# Mutating a minibinder against a Nocardia ankyrin repeat protein

The target is an ankyrin repeat domain-containing protein from Nocardia, possibly just one domain of it.

Target: MAVVRGDADEVRRAHEAGVDLASVTTPAEWPPLCAAAYSGSPECVQLLLRAGARVDVRMGPQAGSSGGKTPRELAAMHVTDGTAEILRLLAQ

Starting binder: SDEEQAEIILDYFIRMEEAHDRGDEKEARRLHKEMFKAVREFYKRNGHDVPEGSPEWKKARRRLLLTLGQAYGAGEKLSAEEMVEILKSALQ

Here is the predicted structure of the unmutated complex.
Amino acid sequence: MAVVRGDADEVRRAHEAGVDLASVTTPAEWPPLCAAAYSGSPECVQLLLRAGARVDVRMGPQAGSSGGKTPRELAAMHVTDGTAEILRLLAQ
Amino acid sequence: SDEEQAEIILDYFIRMEEAHDRGDEKEARRLHKEMFKAVREFYKRNGHDVPEGSPEWKKARRRLLLTLGQAYGAGEKLSAEEMVEILKSALQ
């Protein structure tokens, strides 16, 4: 199982290399879509959704202020220039 | 010093997370802006001119948010020295 940091460049490179993005993991066991939403990467969110990531996944309870949150809730925590696009993508 | 600046940045991050925990989203957004303003000042003092809005800045911002969020959620207590290393590696 491939490990990615949730960085958009890493996710895009893994996608281009043929890695099944549905099977990747991230540090601290954050669901990949949650990591992408938290960090504010619309490109990463889009790639993960196209690979079949579920929008209803939740953070584990041991994640500080992020505990139990969905990707939509995480995206709203850090309003950036990418937030509107991320929320649009997650509203599918 | 780098360590003193790193402590200020880490304090902003922790306070931002605490504001999220209590539902004070206005204060959390303010602290988010202050934190990344301090990050840009850190980079400038270390010889890196990373213009706001540049791809390099957006990459560093996402990496910092994700790294700090994952450490905070895991209960890790970051030293100032560790924070300096995180800040410098986010540009790479």
């Amino acid at each position: 199982m491939a490990v990615v940091r949730g960085d958009a460049d890493e996710v895009r490179r893994a996608h281009e290399a043929g890695v099944d993005l549905a099977s990747v993991t991230t540090p601290a066991e954050w669901p990949p879509l949650c990591a992408a939403a938290y960090s504010g990467s619309p490109e990463c969110v889009q790639l993960l959704l196209r690979a079949g990531a579920r929008v209803d996944v939740r953070m584990g309870p041991q994640a500080g202020s992020s505990g139990g949150k969905t990707p939509r809730e995480l995206a709203a925590m850090h309003v950036t220039d990418g937030t509107a696009e991320i929320l649009r993508l997650l509203a599918q | 010093s780098d360590e003193e600046q790193a402590e200020i940045i880490l304090d902003y991050f922790i306070r931002m997370e605490e504001a999220h925990d209590r539902g004070d989203e206005k204060e959390a957004r303010r602290l988010h802006k202050e934190m990344f303003k301090a990050v840009r000042e850190f980079y400038k003092r270390n010889g890196h001119d990373v213009p706001e809005g540049s791809p390099e800045w957006k990459k560093a911002r996402r990496r910092l948010l994700l790294t700090l969020g994952q450490a905070y959620g895991a209960g890790e207590k970051l030293s100032a020295e560790e924070m300096v290393e995180i800040l410098k590696s986010a540009l790479q």

All structures here, and all verdicts on whether binding rises, falls or holds, are computed rather than measured.

## 1. What do R29K and Q70E do?

Binder R29, on helix 2, grazes the target's V79. Q70, on helix 3, rests on target P27, A28 and W30 and hydrogen-bonds to P27's backbone.

The modelled interface deteriorates. K29 changes little, while E70 trades P27 for target T26, perhaps because glutamate cannot donate a hydrogen bond to a backbone carbonyl.

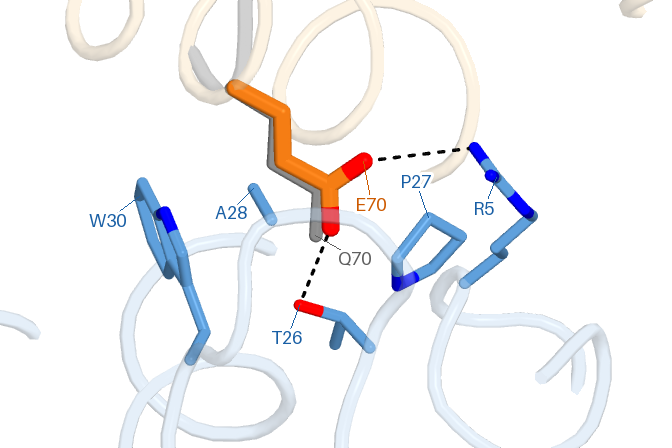
Q70E near target P27, A28 and W30, with the old side chain gray, the new one orange and target residues blue. These views use one predicted model apiece and draw its polar contacts as dashes; some don't hold up in repeat predictions, and the text doesn't count them.

## 2. How do K59D, R62S, L66S and G73Q fare?

On helix 3, K59 pairs with the target's D9, R62 covers its S39–S41, L66 its R5, G6, W30 and A35, and G73 skims its Q62–G64.

The combination is predicted to be damaging. Q73 reaches target W30, but D59 faces a like charge and the serines cover less surface, probably outweighing their new hydrogen bonds.

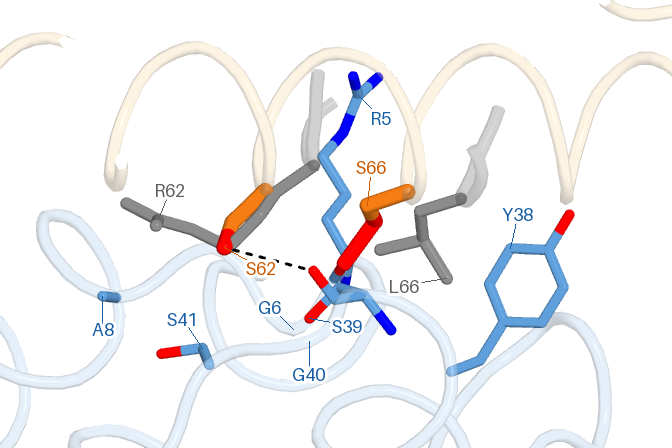
L66S and R62S beside target R5 and S39.

## 3. What about K58H and R62M?

Binder K58 forms a salt bridge with target D81, and R62 lies across target S39–S41.

The modelled interface deteriorates. The binder shifts pose, placing both new residues near target A14, so the two positive side chains may help set its position.

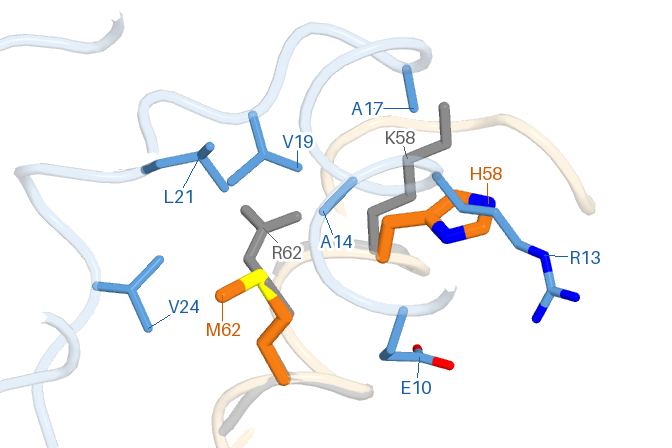
R62M and K58H near target R13, A14 and L21, with the old binder laid onto the new pose.

## 4. What follows from M16A and R63Y?

M16, on helix 1, leans on the target's H78. R63 pairs with target D7, though close to the positive R5.

This candidate is predicted to be damaging. Neither replacement keeps steady contact, so relieving the repulsion apparently fails to repay the lost packing and salt bridge.

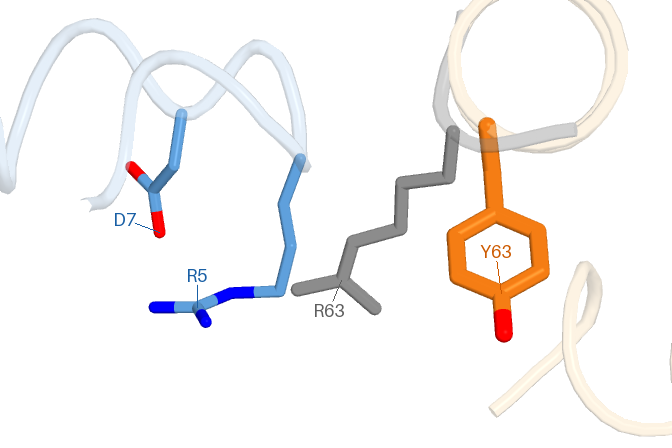
R63Y beside target R5 and D7.

## 5. Where do R29A, K58A, L66E and G69D lead?

R29 brushes the target's V79, K58 pairs with its D81, L66 nestles against its W30 and A35, and G69 skims its W30 and Y38.

The modelled interface deteriorates sharply, and no reliable pose emerges. Placing two acids against a largely nonpolar patch is a plausible cause.

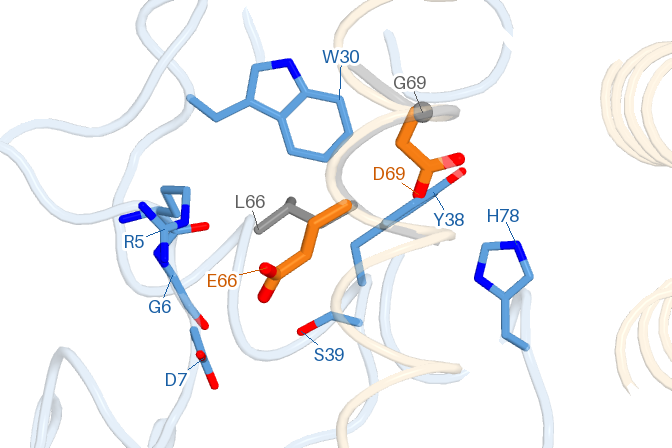
L66E and G69D near target W30 and Y38, laid onto the earlier pose.

## 6. What happens with E17S, R61Q, L65M and G73N?

E17 hydrogen-bonds to the target's Y38 and S65, R61 meets its T80 and D81, L65 its H78, and G73 lightly touches its Q62–G64.

The set is predicted to be severely damaging. The pose becomes uncertain, possibly because two charged anchors disappear together.

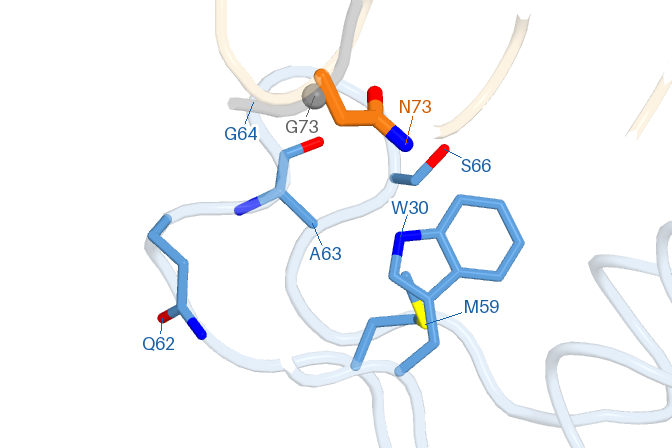
G73N near target Q62, A63 and G64.

## 7. And K59F, R61H, L66M and Q70R?

K59 and R61 form salt bridges with target D9 and D81, while L66 and Q70 share target W30.

Again the modelled interface deteriorates badly. Without a trustworthy pose, the removal of both salt bridges is only a suspect.

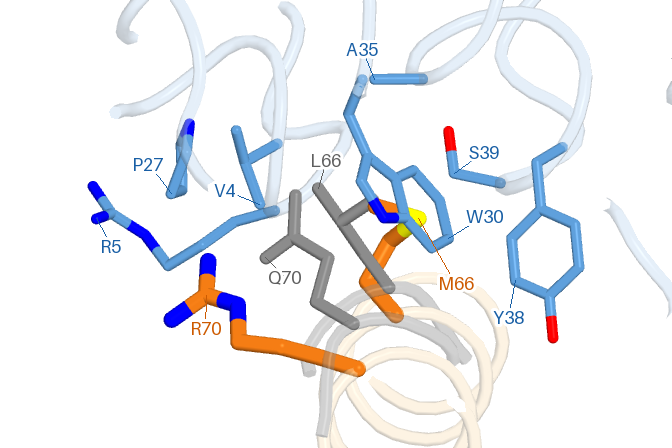
L66M and Q70R around target W30.

## 8. How do H20N and Q70K compare?

Binder H20 touches target M77 and hydrogen-bonds to its backbone, as Q70 does with target P27.

The modelled interface improves, making this the best design so far. N20 stays on M77 and K70 lies on target W30, while binder E17 and D21 find new hydrogen bonds to target H78 and S65, respectively. Lysine can suit an aromatic face, but neither mutation is tested alone.

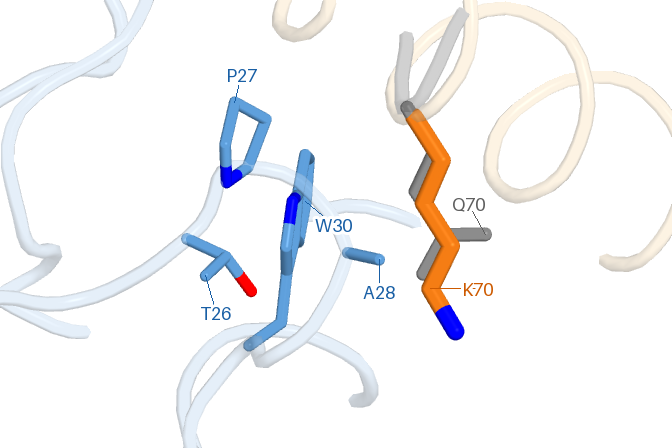
Q70K beside target P27, A28 and W30.

## 9. What comes of N20Q, L65T, L66V and A74V?

N20 touches the target's M77, L65 its S39 and H78, L66 its W30 and A35, and A74 just reaches its Q62.

The candidate is predicted to be highly damaging, with no dependable pose. Shorter, beta-branched replacements for the leucines may pack poorly and weaken helix 3.

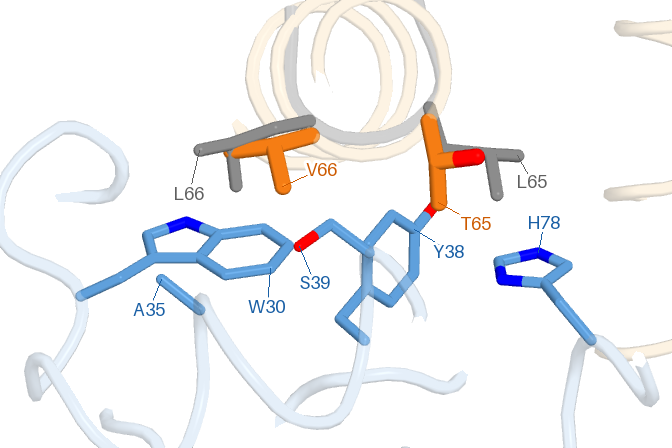
L66V and L65T near target W30 and H78, laid onto the earlier pose.

## 10. What do E17L and R29L change?

E17 now hydrogen-bonds to target H78, and R29 rests on target V79.

The modelled interface deteriorates steeply, leaving the pose unresolved. Leucine cannot replace glutamate's hydrogen bonding, which may be the cost.

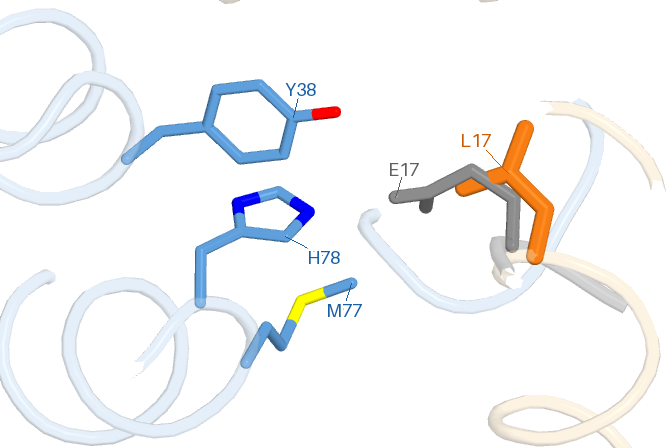
E17L near target Y38 and H78, laid onto the earlier pose.

## 11. How about E18K, N20H, H32F and K33L?

N20 contacts the target's M77 and H32, on helix 2, its H78. E18 and K33 make no steady contact.

These mutations are predicted to be advantageous, and all four are kept. F32 spans target H78 and T80, the restored H20 spans target S65 and M77, and binder E17 switches to S65. Broader packing may explain the gain, since K18 and L33 stay off the interface.

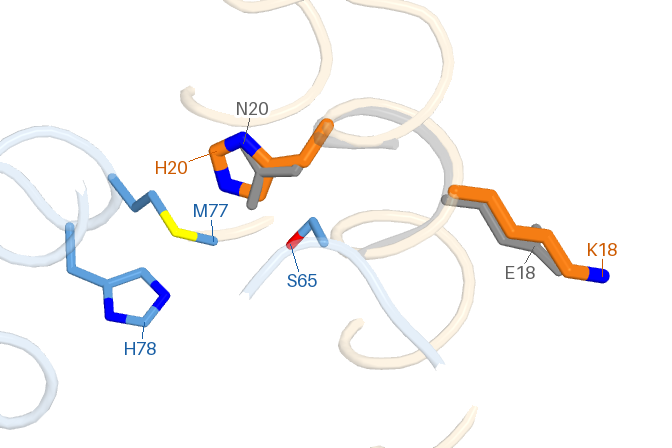
N20H and E18K with target S65, M77 and H78, the old binder laid onto the new pose.

## 12. What results from E17L, R62Y, L66D and Y72M?

E17 hydrogen-bonds to the target's S65, R62 covers its S39–S41, L66 sits against its W30 and A35, and Y72 against its A63 and G64.

The modelled interface deteriorates greatly, and no credible pose remains. Lost hydrogen bonds and an acid on a nonpolar patch could both contribute.

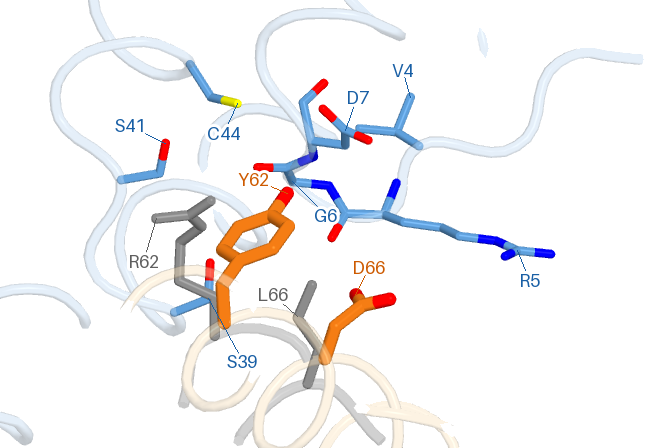
R62Y and L66D near target R5 and S39, laid onto the earlier pose.

## 13. What do M16F and F32L bring?

Both original residues press on the target's H78, and F32 also on its T80.

The pair is predicted to be very damaging, with the pose left in doubt. Both replacements are hydrophobic, suggesting that shape matters here too.

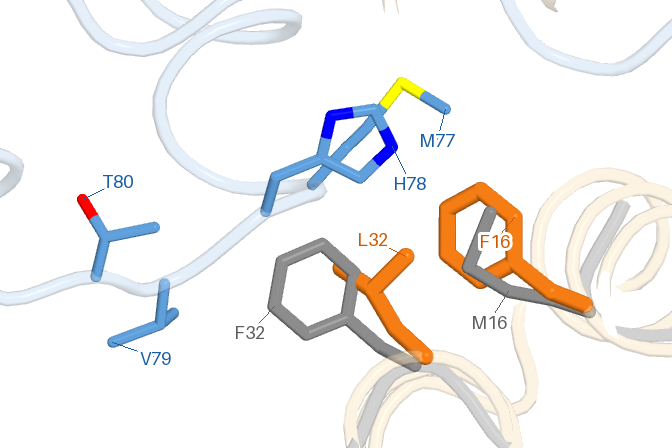
F32L and M16F around target H78, laid onto the earlier pose.

## 14. How do R29F and K70Y perform?

R29 lies against target V79, and K70 against target W30.

The modelled interface deteriorates. F29 keeps V79 and Y70 adds target T26–A28, but binder E17 and H20 loosen their hold on target S65. The bulkier rings may nudge the binder out of place.

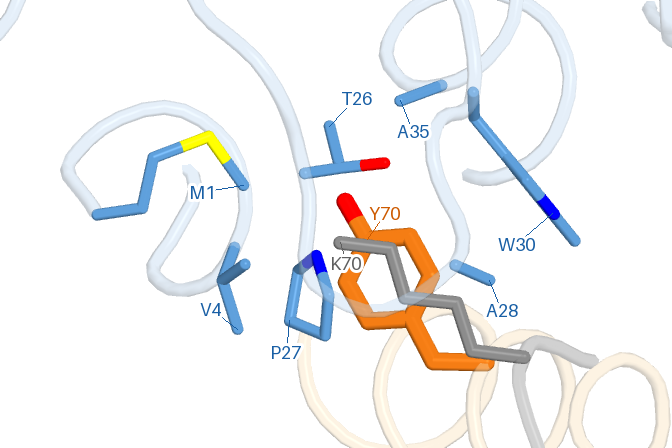
K70Y beside target P27, A28 and W30.

## 15. What about D21E, K58R, R62L and L66V?

D21 hydrogen-bonds to the backbone of the target's S65, K58 pairs with its D81, R62 covers its S39–S41, and L66 its R5, W30, A35 and S39.

The predicted damage is large. R58 preserves the salt bridge, but E21 hardly reaches S65, L62 leaves G40 and S41, and V66 retains only W30. Thinner packing is the likely problem.

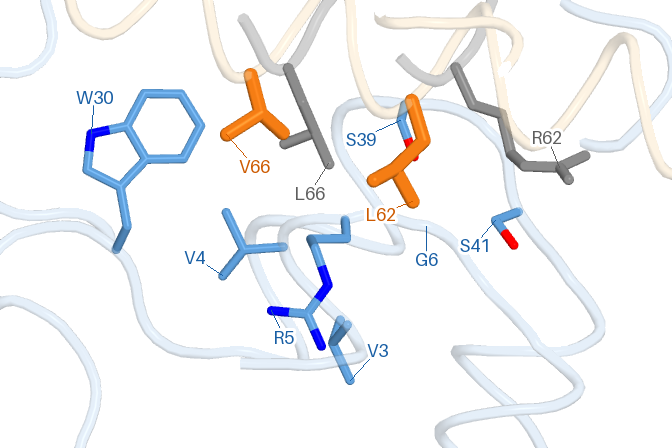
R62L and L66V near target G6, W30 and S39.

## 16. Where do H20Y and G69A take the design?

H20 rests on the target's S65 and M77, while G69 skims its W30, Y38 and Q62.

The modelled interface deteriorates. Y20 hydrogen-bonds to target M77 and H78, and A69 settles on W30 and Y38, though a few contacts fade elsewhere. The contacts offer no clear explanation.

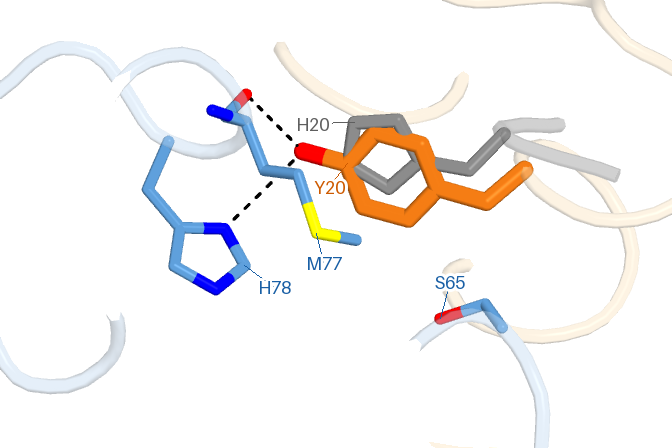
H20Y beside target S65, M77 and H78.

## 17. What happens with H20Y, L66M, G69K and K70H?

H20 touches target S65 and M77, while L66, K70 and, faintly, G69 meet target W30.

This set is predicted to be strongly damaging. Y20, M66 and K69 all add contacts, but H70 makes no steady ones and binder E17 and D21 lose contacts with S65. Crowding at position 69 might be responsible.

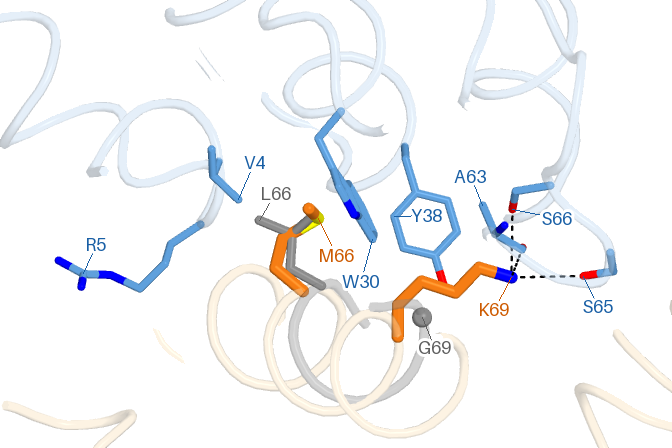
L66M and G69K near target W30, Y38 and S65.

## 18. What do R29Q and L64I do?

R29 rests on target V79, and L64, on helix 3, has no steady target contact.

The modelled interface improves, and both mutations stay. Q29 adds a hydrogen bond to V79's backbone, a plausible benefit, although I64 could help indirectly without touching the target.

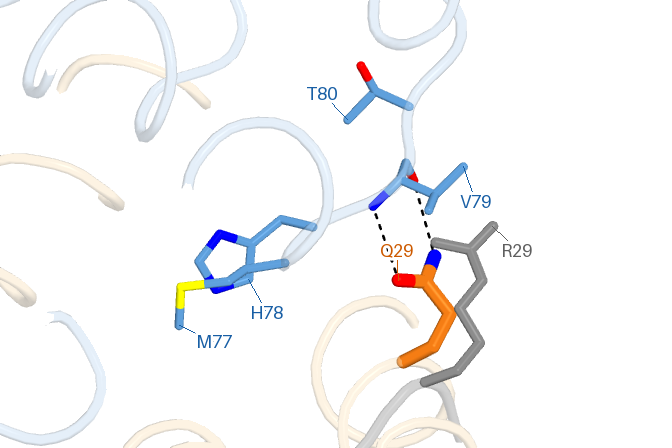
R29Q beside target H78, V79 and T80.

## What this target wants from a binder

Candidate 18 is the best overall, carrying E18K, R29Q, H32F, K33L, L64I and Q70K. Its modelled interface is confident and far better than the starting one.

Final binder: SDEEQAEIILDYFIRMEKAHDRGDEKEAQRLFLEMFKAVREFYKRNGHDVPEGSPEWKKARRRILLTLGKAYGAGEKLSAEEMVEILKSALQ

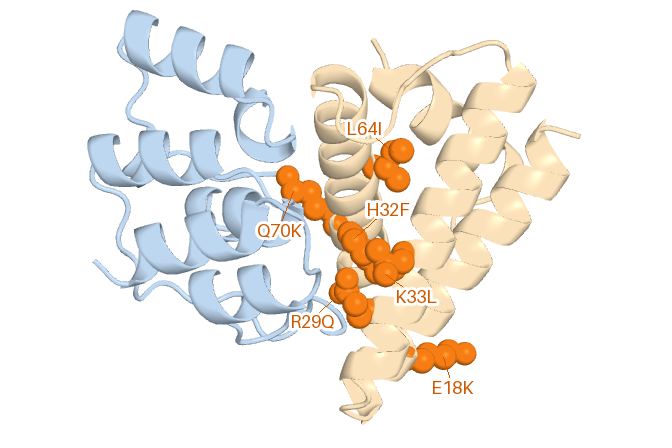
The final complex, target pale blue and binder pale orange, with side chains changed from the start as orange spheres.

Every candidate combines mutations, so individual preferences are inferences. On helix 3, the predictions favor leucine at 66 against the target's W30 and A35, lysine at 70 on its W30, and leucine at 65 on its Y38 and H78. They also favor positive side chains: K58 and R61 for target D81, R63 for target D7, and R62 across target S39–S41.

On helices 1 and 2, they favor M16 and F32 against the target's H78, H20 on its M77, and hydrogen bonding from E17 to its S65 and from Q29 to its V79 backbone.

They argue against removing salt bridges, replacing E17 or L66, putting acids beside target W30, and enlarging G69 or G73. Extra contacts alone do not ensure better predicted binding.